The target is AlpA, a phage transcriptional regulator from Desulfovibrio: MTTHEIMAIPPAIPLEGFVRTKQVLQMFPIGRTTLWRKIRAGKFPKPRKLGPKTSVWDVAELRALKDSIMREDGNEQF

The starting binder is an antibody Fv: VH: QVQLQESGPGLVKPSETLSLTCSISGVSVRSYAWSWIRQSPGKGLEWIGYILFGGSTYYNPSLKSRLTISVDTSKNQFSLKITSVTAADTAVYYCASNKPFRNYGLAYWGQGTPVTVSS VL: EIVLTQSPATLSVSPGGRASLSCRASQSVRNDLSWYQQKPGQAPRLVIYGASNRATDISPRFSGSRSGTDFNLTISRMQSGDFAVYFCQQTDTIPWTFGQGTKLEIK

The site spans target helices around Arg37 to Ala41 and Ala60 to Ile69, a basic loop from Gly42 to Lys46, and an acidic tail ending at Phe78. Binder residues are marked heavy or light, and unmarked residues are the target's. Numbering runs sequentially along each chain. Each design modifies the template, the best design so far. Nothing here is measured: all structures and outcomes are predictions.

## Design 1

Bearing heavy Phe53 to Tyr and heavy Pro100 to Gln, the binder is predicted to bind about as strongly as the template, which is retained. Heavy Tyr53 still lies against Ala64, Leu65 and Ser68, and adds a hydrogen bond to Ser68. Heavy Gln100 gives up the proline's contact with Lys43, and the pose shifts. Gains and losses appear to cancel.

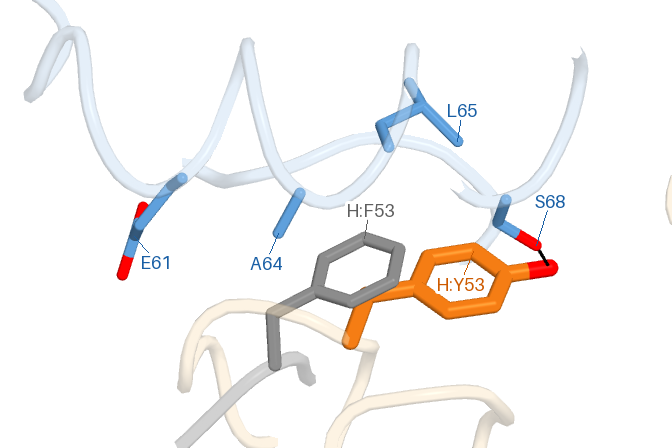
Heavy Phe53 to Tyr beside Ala64, Leu65 and Ser68, with the old side chain gray, the new orange and target residues blue. Here and below, any dashes link polar atoms that lie close in one sampled model; the text counts only contacts that most of the models share.

## Design 2

Relative to the template, heavy Phe53 to Val with heavy Gly55 to Asp makes a poorer predicted binder, and is dropped. No reliable pose emerges, so explanations are tentative. Heavy Gly55 lies near Arg48 and Glu61, where aspartate might crowd the interface or repel the glutamate.

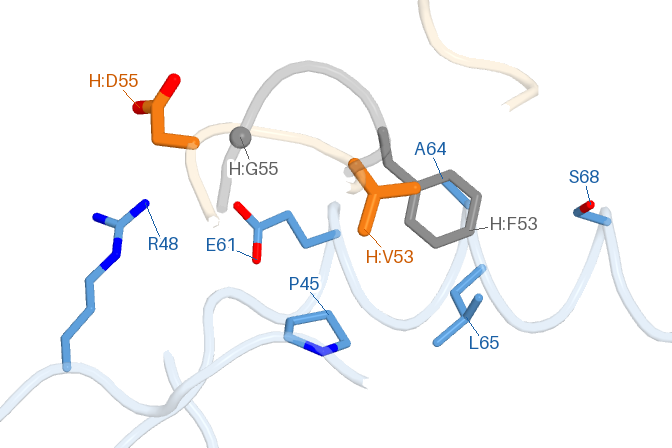
Heavy Phe53 to Val and Gly55 to Asp, with Arg48, Glu61, Ala64, Leu65 and Ser68.

## Design 3

The binder is altered by heavy Leu52 to Val, Ser56 to Lys and Tyr58 to Leu. Its predicted grip is greatly loosened, and the template stands. The pose is uncertain, but the original residues suggest a cause. Heavy Leu52 covers Phe44 and Pro45, heavy Ser56 hydrogen-bonds to Glu61, and heavy Tyr58 bonds to the backbone of Phe44 and Lys46, which a leucine side chain cannot do.

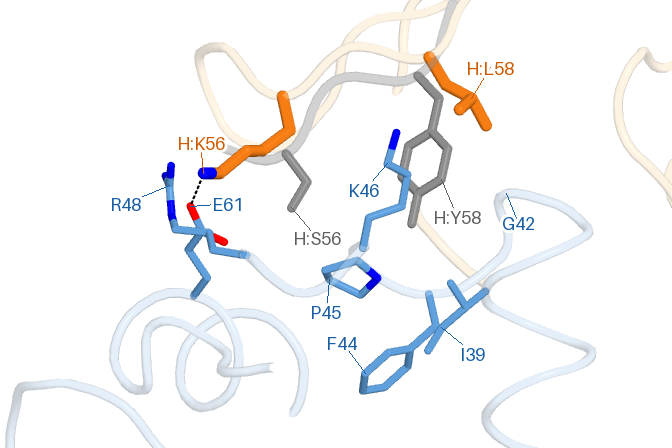
Heavy Tyr58 to Leu and Ser56 to Lys, with Gly42, Phe44, Lys46 and Glu61.

## Design 4

Per the model, heavy Asn98 to Gln with light Arg30 to His probably impairs recognition, so neither is kept. Heavy Asn98 only grazes Phe78, while light Arg30 rests against Arg37 despite their like charges. Relieving that repulsion might seem helpful, and without a dependable pose the setback is unexplained.

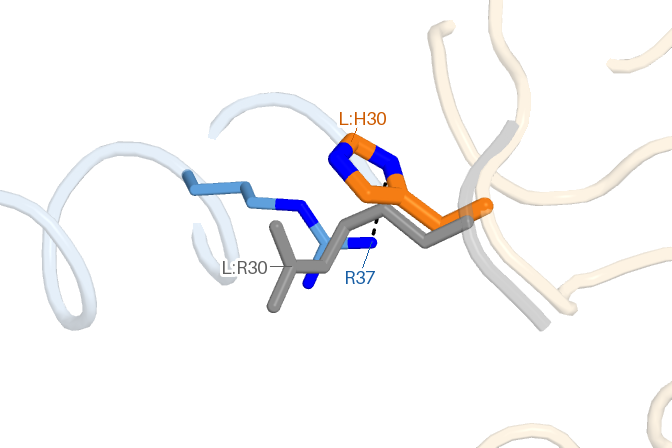
Light Arg30 to His beside Arg37.

## Design 5

Next to the template, the variant with heavy Tyr104 to Arg, light Arg30 to Gln and light Asp32 to Leu is predicted to bind far worse, and is discarded. The model cannot place it with confidence. Leucine cannot replace the salt bridge from light Asp32 to Lys43, and the heavy Tyr104 ring no longer covers Glu72 and Phe78. Either loss could contribute.

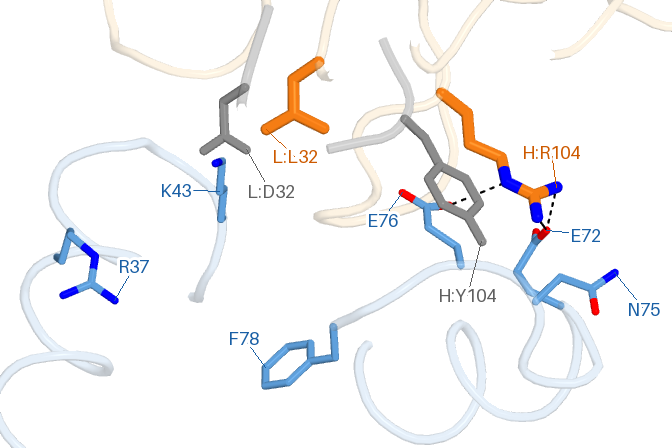
Heavy Tyr104 to Arg and light Asp32 to Leu, with Lys43, Glu72 and Phe78.

## Design 6

With heavy Phe53 to Ala, Lys99 to Phe and Arg102 to Lys, computed binding is essentially unchanged, as is the template. Heavy Phe99 inherits the contacts with Glu72 and Phe78, and heavy Lys102 preserves the salt bridge to Asp73. Heavy Ala53 scarcely reaches the helix, suggesting that a ring there is dispensable.

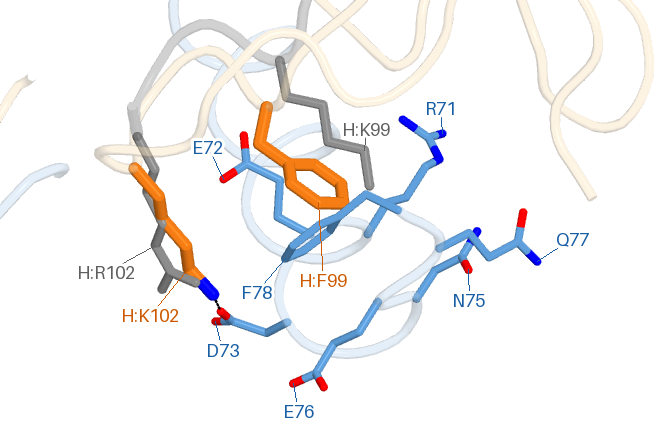
Heavy Lys99 to Phe and Arg102 to Lys, with Glu72, Asp73 and Phe78.

## Design 7

Heavy Tyr32 to Val, heavy Ser97 to Arg and light Thr56 to Ala make a binder predicted to equal the template, which remains. Heavy position 32 and light Thr56 only brush the target, and heavy position 97 makes no lasting contact before or after. Such peripheral positions seem to have little at stake.

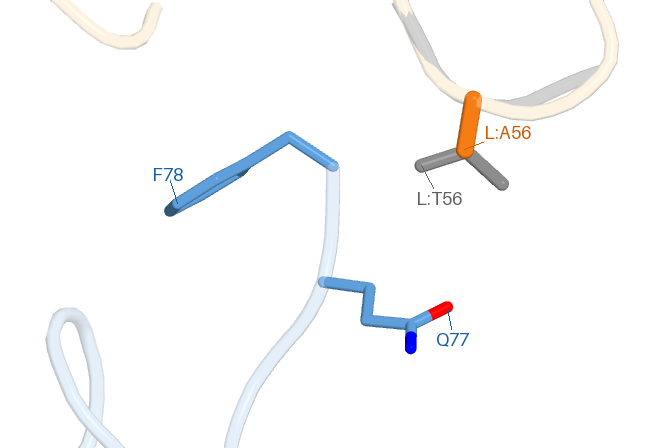
Light Thr56 to Ala near Gln77 and Phe78.

## Design 8

The binder is altered by heavy Leu52 to Tyr, heavy Phe101 to Arg and light Thr93 to Asn. Its modelled grip is tightened, and this becomes the template. In a shifted pose, heavy Tyr52 keeps Phe44 and Pro45 and extends to Lys43 and Leu65. Heavy Arg101 leaves the phenylalanine's patch at Lys38, Phe44 and Leu65, and hydrogen-bonds to the backbone of Ile69, Gly74 and Glu76. A flexible, positive hydrogen-bond donor plausibly suits this acidic tail. Light Asn93 makes no stable contact, but no substitution can be credited alone.

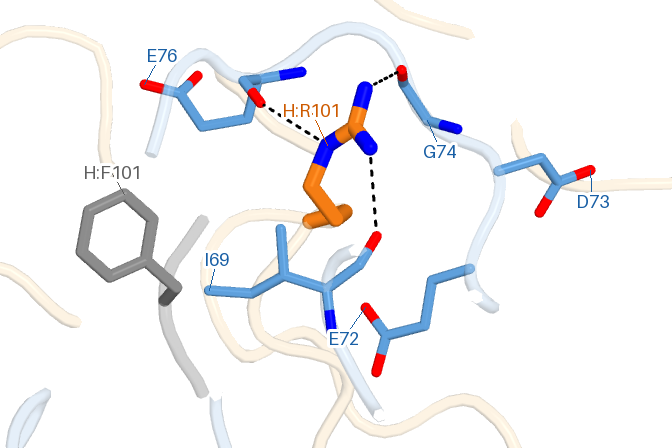
Heavy Phe101 to Arg, with the old binder laid onto the new pose, beside Ile69, Glu72, Gly74 and Glu76.

## Design 9

Per the model, heavy Ser31 to Asp with light Tyr49 to Leu probably weakens recognition, and the pair is set aside. Heavy Asp31 turns a backbone hydrogen bond with Arg71 into a salt bridge. However, light Leu49 loses the tyrosine's bond to the Asn75 backbone, and heavy Arg101 lets go of its bonds to Ile69, Glu72 and Gly74. The new ion pair apparently cannot repay a looser hold on the tail.

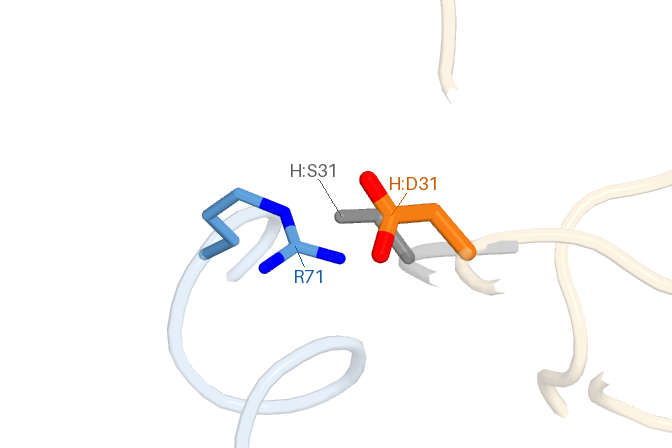
Heavy Ser31 to Asp beside Arg71.

## Design 10

Next to the template, the variant with heavy Ser56 to Thr and heavy Tyr104 to Phe is predicted to bind better, and replaces it. Heavy Thr56 keeps the hydrogen bonds to Glu61, trades one to Lys46 for one to Arg48, and rests on Pro45. Its extra methyl may add packing while preserving the hydroxyl. Heavy Phe104 stays against Lys43 without the tyrosine's bond to that backbone, and heavy Tyr52 and Phe53 gain contact with Glu61.

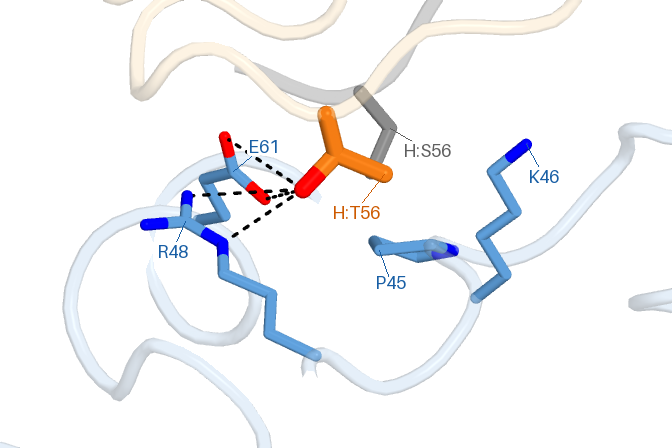
Heavy Ser56 to Thr among Pro45, Lys46, Arg48 and Glu61.

## Design 11

Bearing heavy Arg101 to Phe and light Trp96 to Arg, the binder is expected to bind less strongly, so the template holds. The restored phenylalanine finds no steady partner, forfeiting the arginine's bonds to the tail. Light Arg96 still bonds to the Ala41 backbone, but lacks the ring that covered Gly42. Both losses may matter.

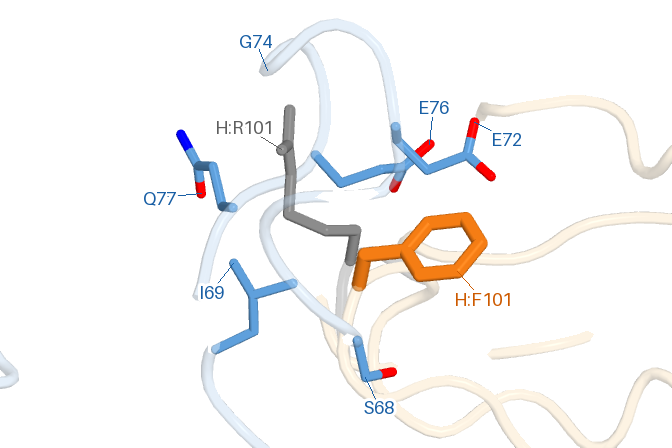
Heavy Arg101 to Phe near Ile69, Glu72, Gly74 and Glu76.

## Design 12

Relative to the template, heavy Arg101 to Trp with heavy Arg102 to Thr makes an equivalent predicted binder, and is not adopted. The pose shifts as heavy Trp101 settles against Phe28, Ile30, Lys38, Phe44 and Ile69. This largely nonpolar packing may offset the lost bonds to the tail and the lost salt bridge from heavy Arg102 to Asp73.

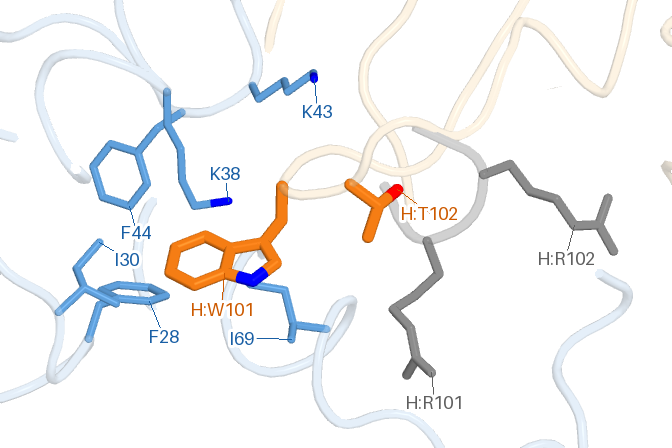
Heavy Arg101 to Trp and Arg102 to Thr, with the old binder laid onto the new pose, among Phe28, Ile30, Lys43, Phe44 and Ile69.

## Design 13

The binder is altered by heavy Tyr50 to Met and light Asn53 to Ser. Its computed grip is tightened, giving a new template. Heavy Met50 makes less contact with Gly42, and light Ser53 loses the asparagine's hydrogen bond to Glu76. Heavy Tyr52 gains a bond to the Gly42 backbone, perhaps through the space freed, but the contacts explain the improvement only partly.

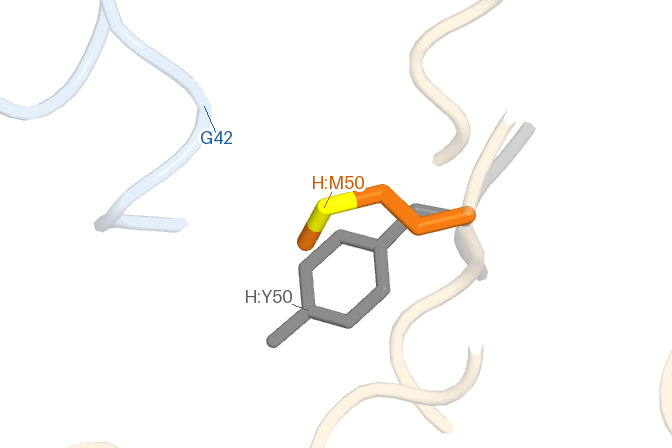
Heavy Tyr50 to Met beside Gly42.

## Design 14

Per the model, heavy Phe53 to Tyr with light Tyr49 to Met probably leaves recognition intact, and the template stays. Heavy Tyr53 keeps Ala64 but releases Ala60 and Glu61, while light Met49 no longer rests on Glu76. These contacts seem to contribute little here.

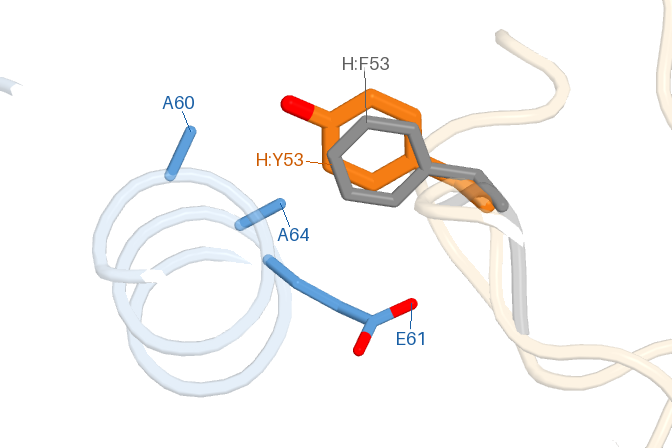
Heavy Phe53 to Tyr beside Ala60, Glu61 and Ala64.

## Design 15

Next to the template, the variant with heavy Thr56 to Gln, light Thr91 to Asn and light Ile94 to Glu is predicted to bind worse, and is not kept. Heavy Gln56 and light Asn91 preserve their hydrogen bonds to Glu61 and Lys43, respectively. Light Glu94, however, loses Ala41 and puts a charge against Gly42, while heavy Tyr52 and Phe53 withdraw from Glu61. Poorer packing is a plausible cause.

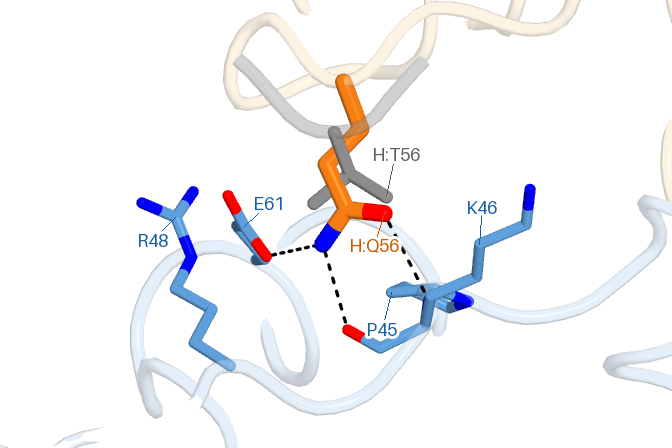
Heavy Thr56 to Gln among Pro45, Lys46, Arg48 and Glu61.

## What the predictions favor

The best overall is design 13, which carries the substitutions of designs 8, 10 and 13: VH: QVQLQESGPGLVKPSETLSLTCSISGVSVRSYAWSWIRQSPGKGLEWIGMIYFGGTTYYNPSLKSRLTISVDTSKNQFSLKITSVTAADTAVYYCASNKPRRNFGLAYWGQGTPVTVSS VL: EIVLTQSPATLSVSPGGRASLSCRASQSVRNDLSWYQQKPGQAPRLVIYGASSRATDISPRFSGSRSGTDFNLTISRMQSGDFAVYFCQQTDNIPWTFGQGTKLEIK

It is predicted to bind far better than the starting binder, with a moderately confident interface.

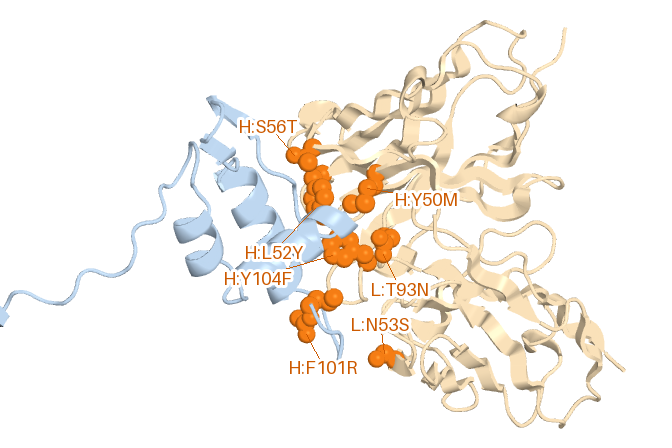
The final complex, with the target pale blue, the binder pale orange and side chains that differ from the start as orange spheres.

The predictions favor a binder that holds both the basic loop and the acidic tail, although substitutions made in groups leave individual roles inferred. At the loop, they favor tyrosines at heavy 52 and 58, which combine packing with backbone hydrogen bonds, and nonpolar cover for Ala41 and Gly42 from light Ile94 and Trp96. Lys43 suits an acid at light 32, polar partners at light 91 and heavy 103, and a ring at heavy 104. A small hydroxyl side chain at heavy 56 suits Glu61, and methionine can replace the ring at heavy 50.

For the tail, they favor arginine at heavy 101, with tryptophan on the nonpolar patch as a comparable alternative. Heavy 53 tolerates both tyrosine and alanine. Changes to avoid, each seen in a design predicted to be weaker, include removing light Asp32 or heavy Tyr58, replacing light Arg30, and placing charges at heavy 55 or 56 or at light 94 or 96.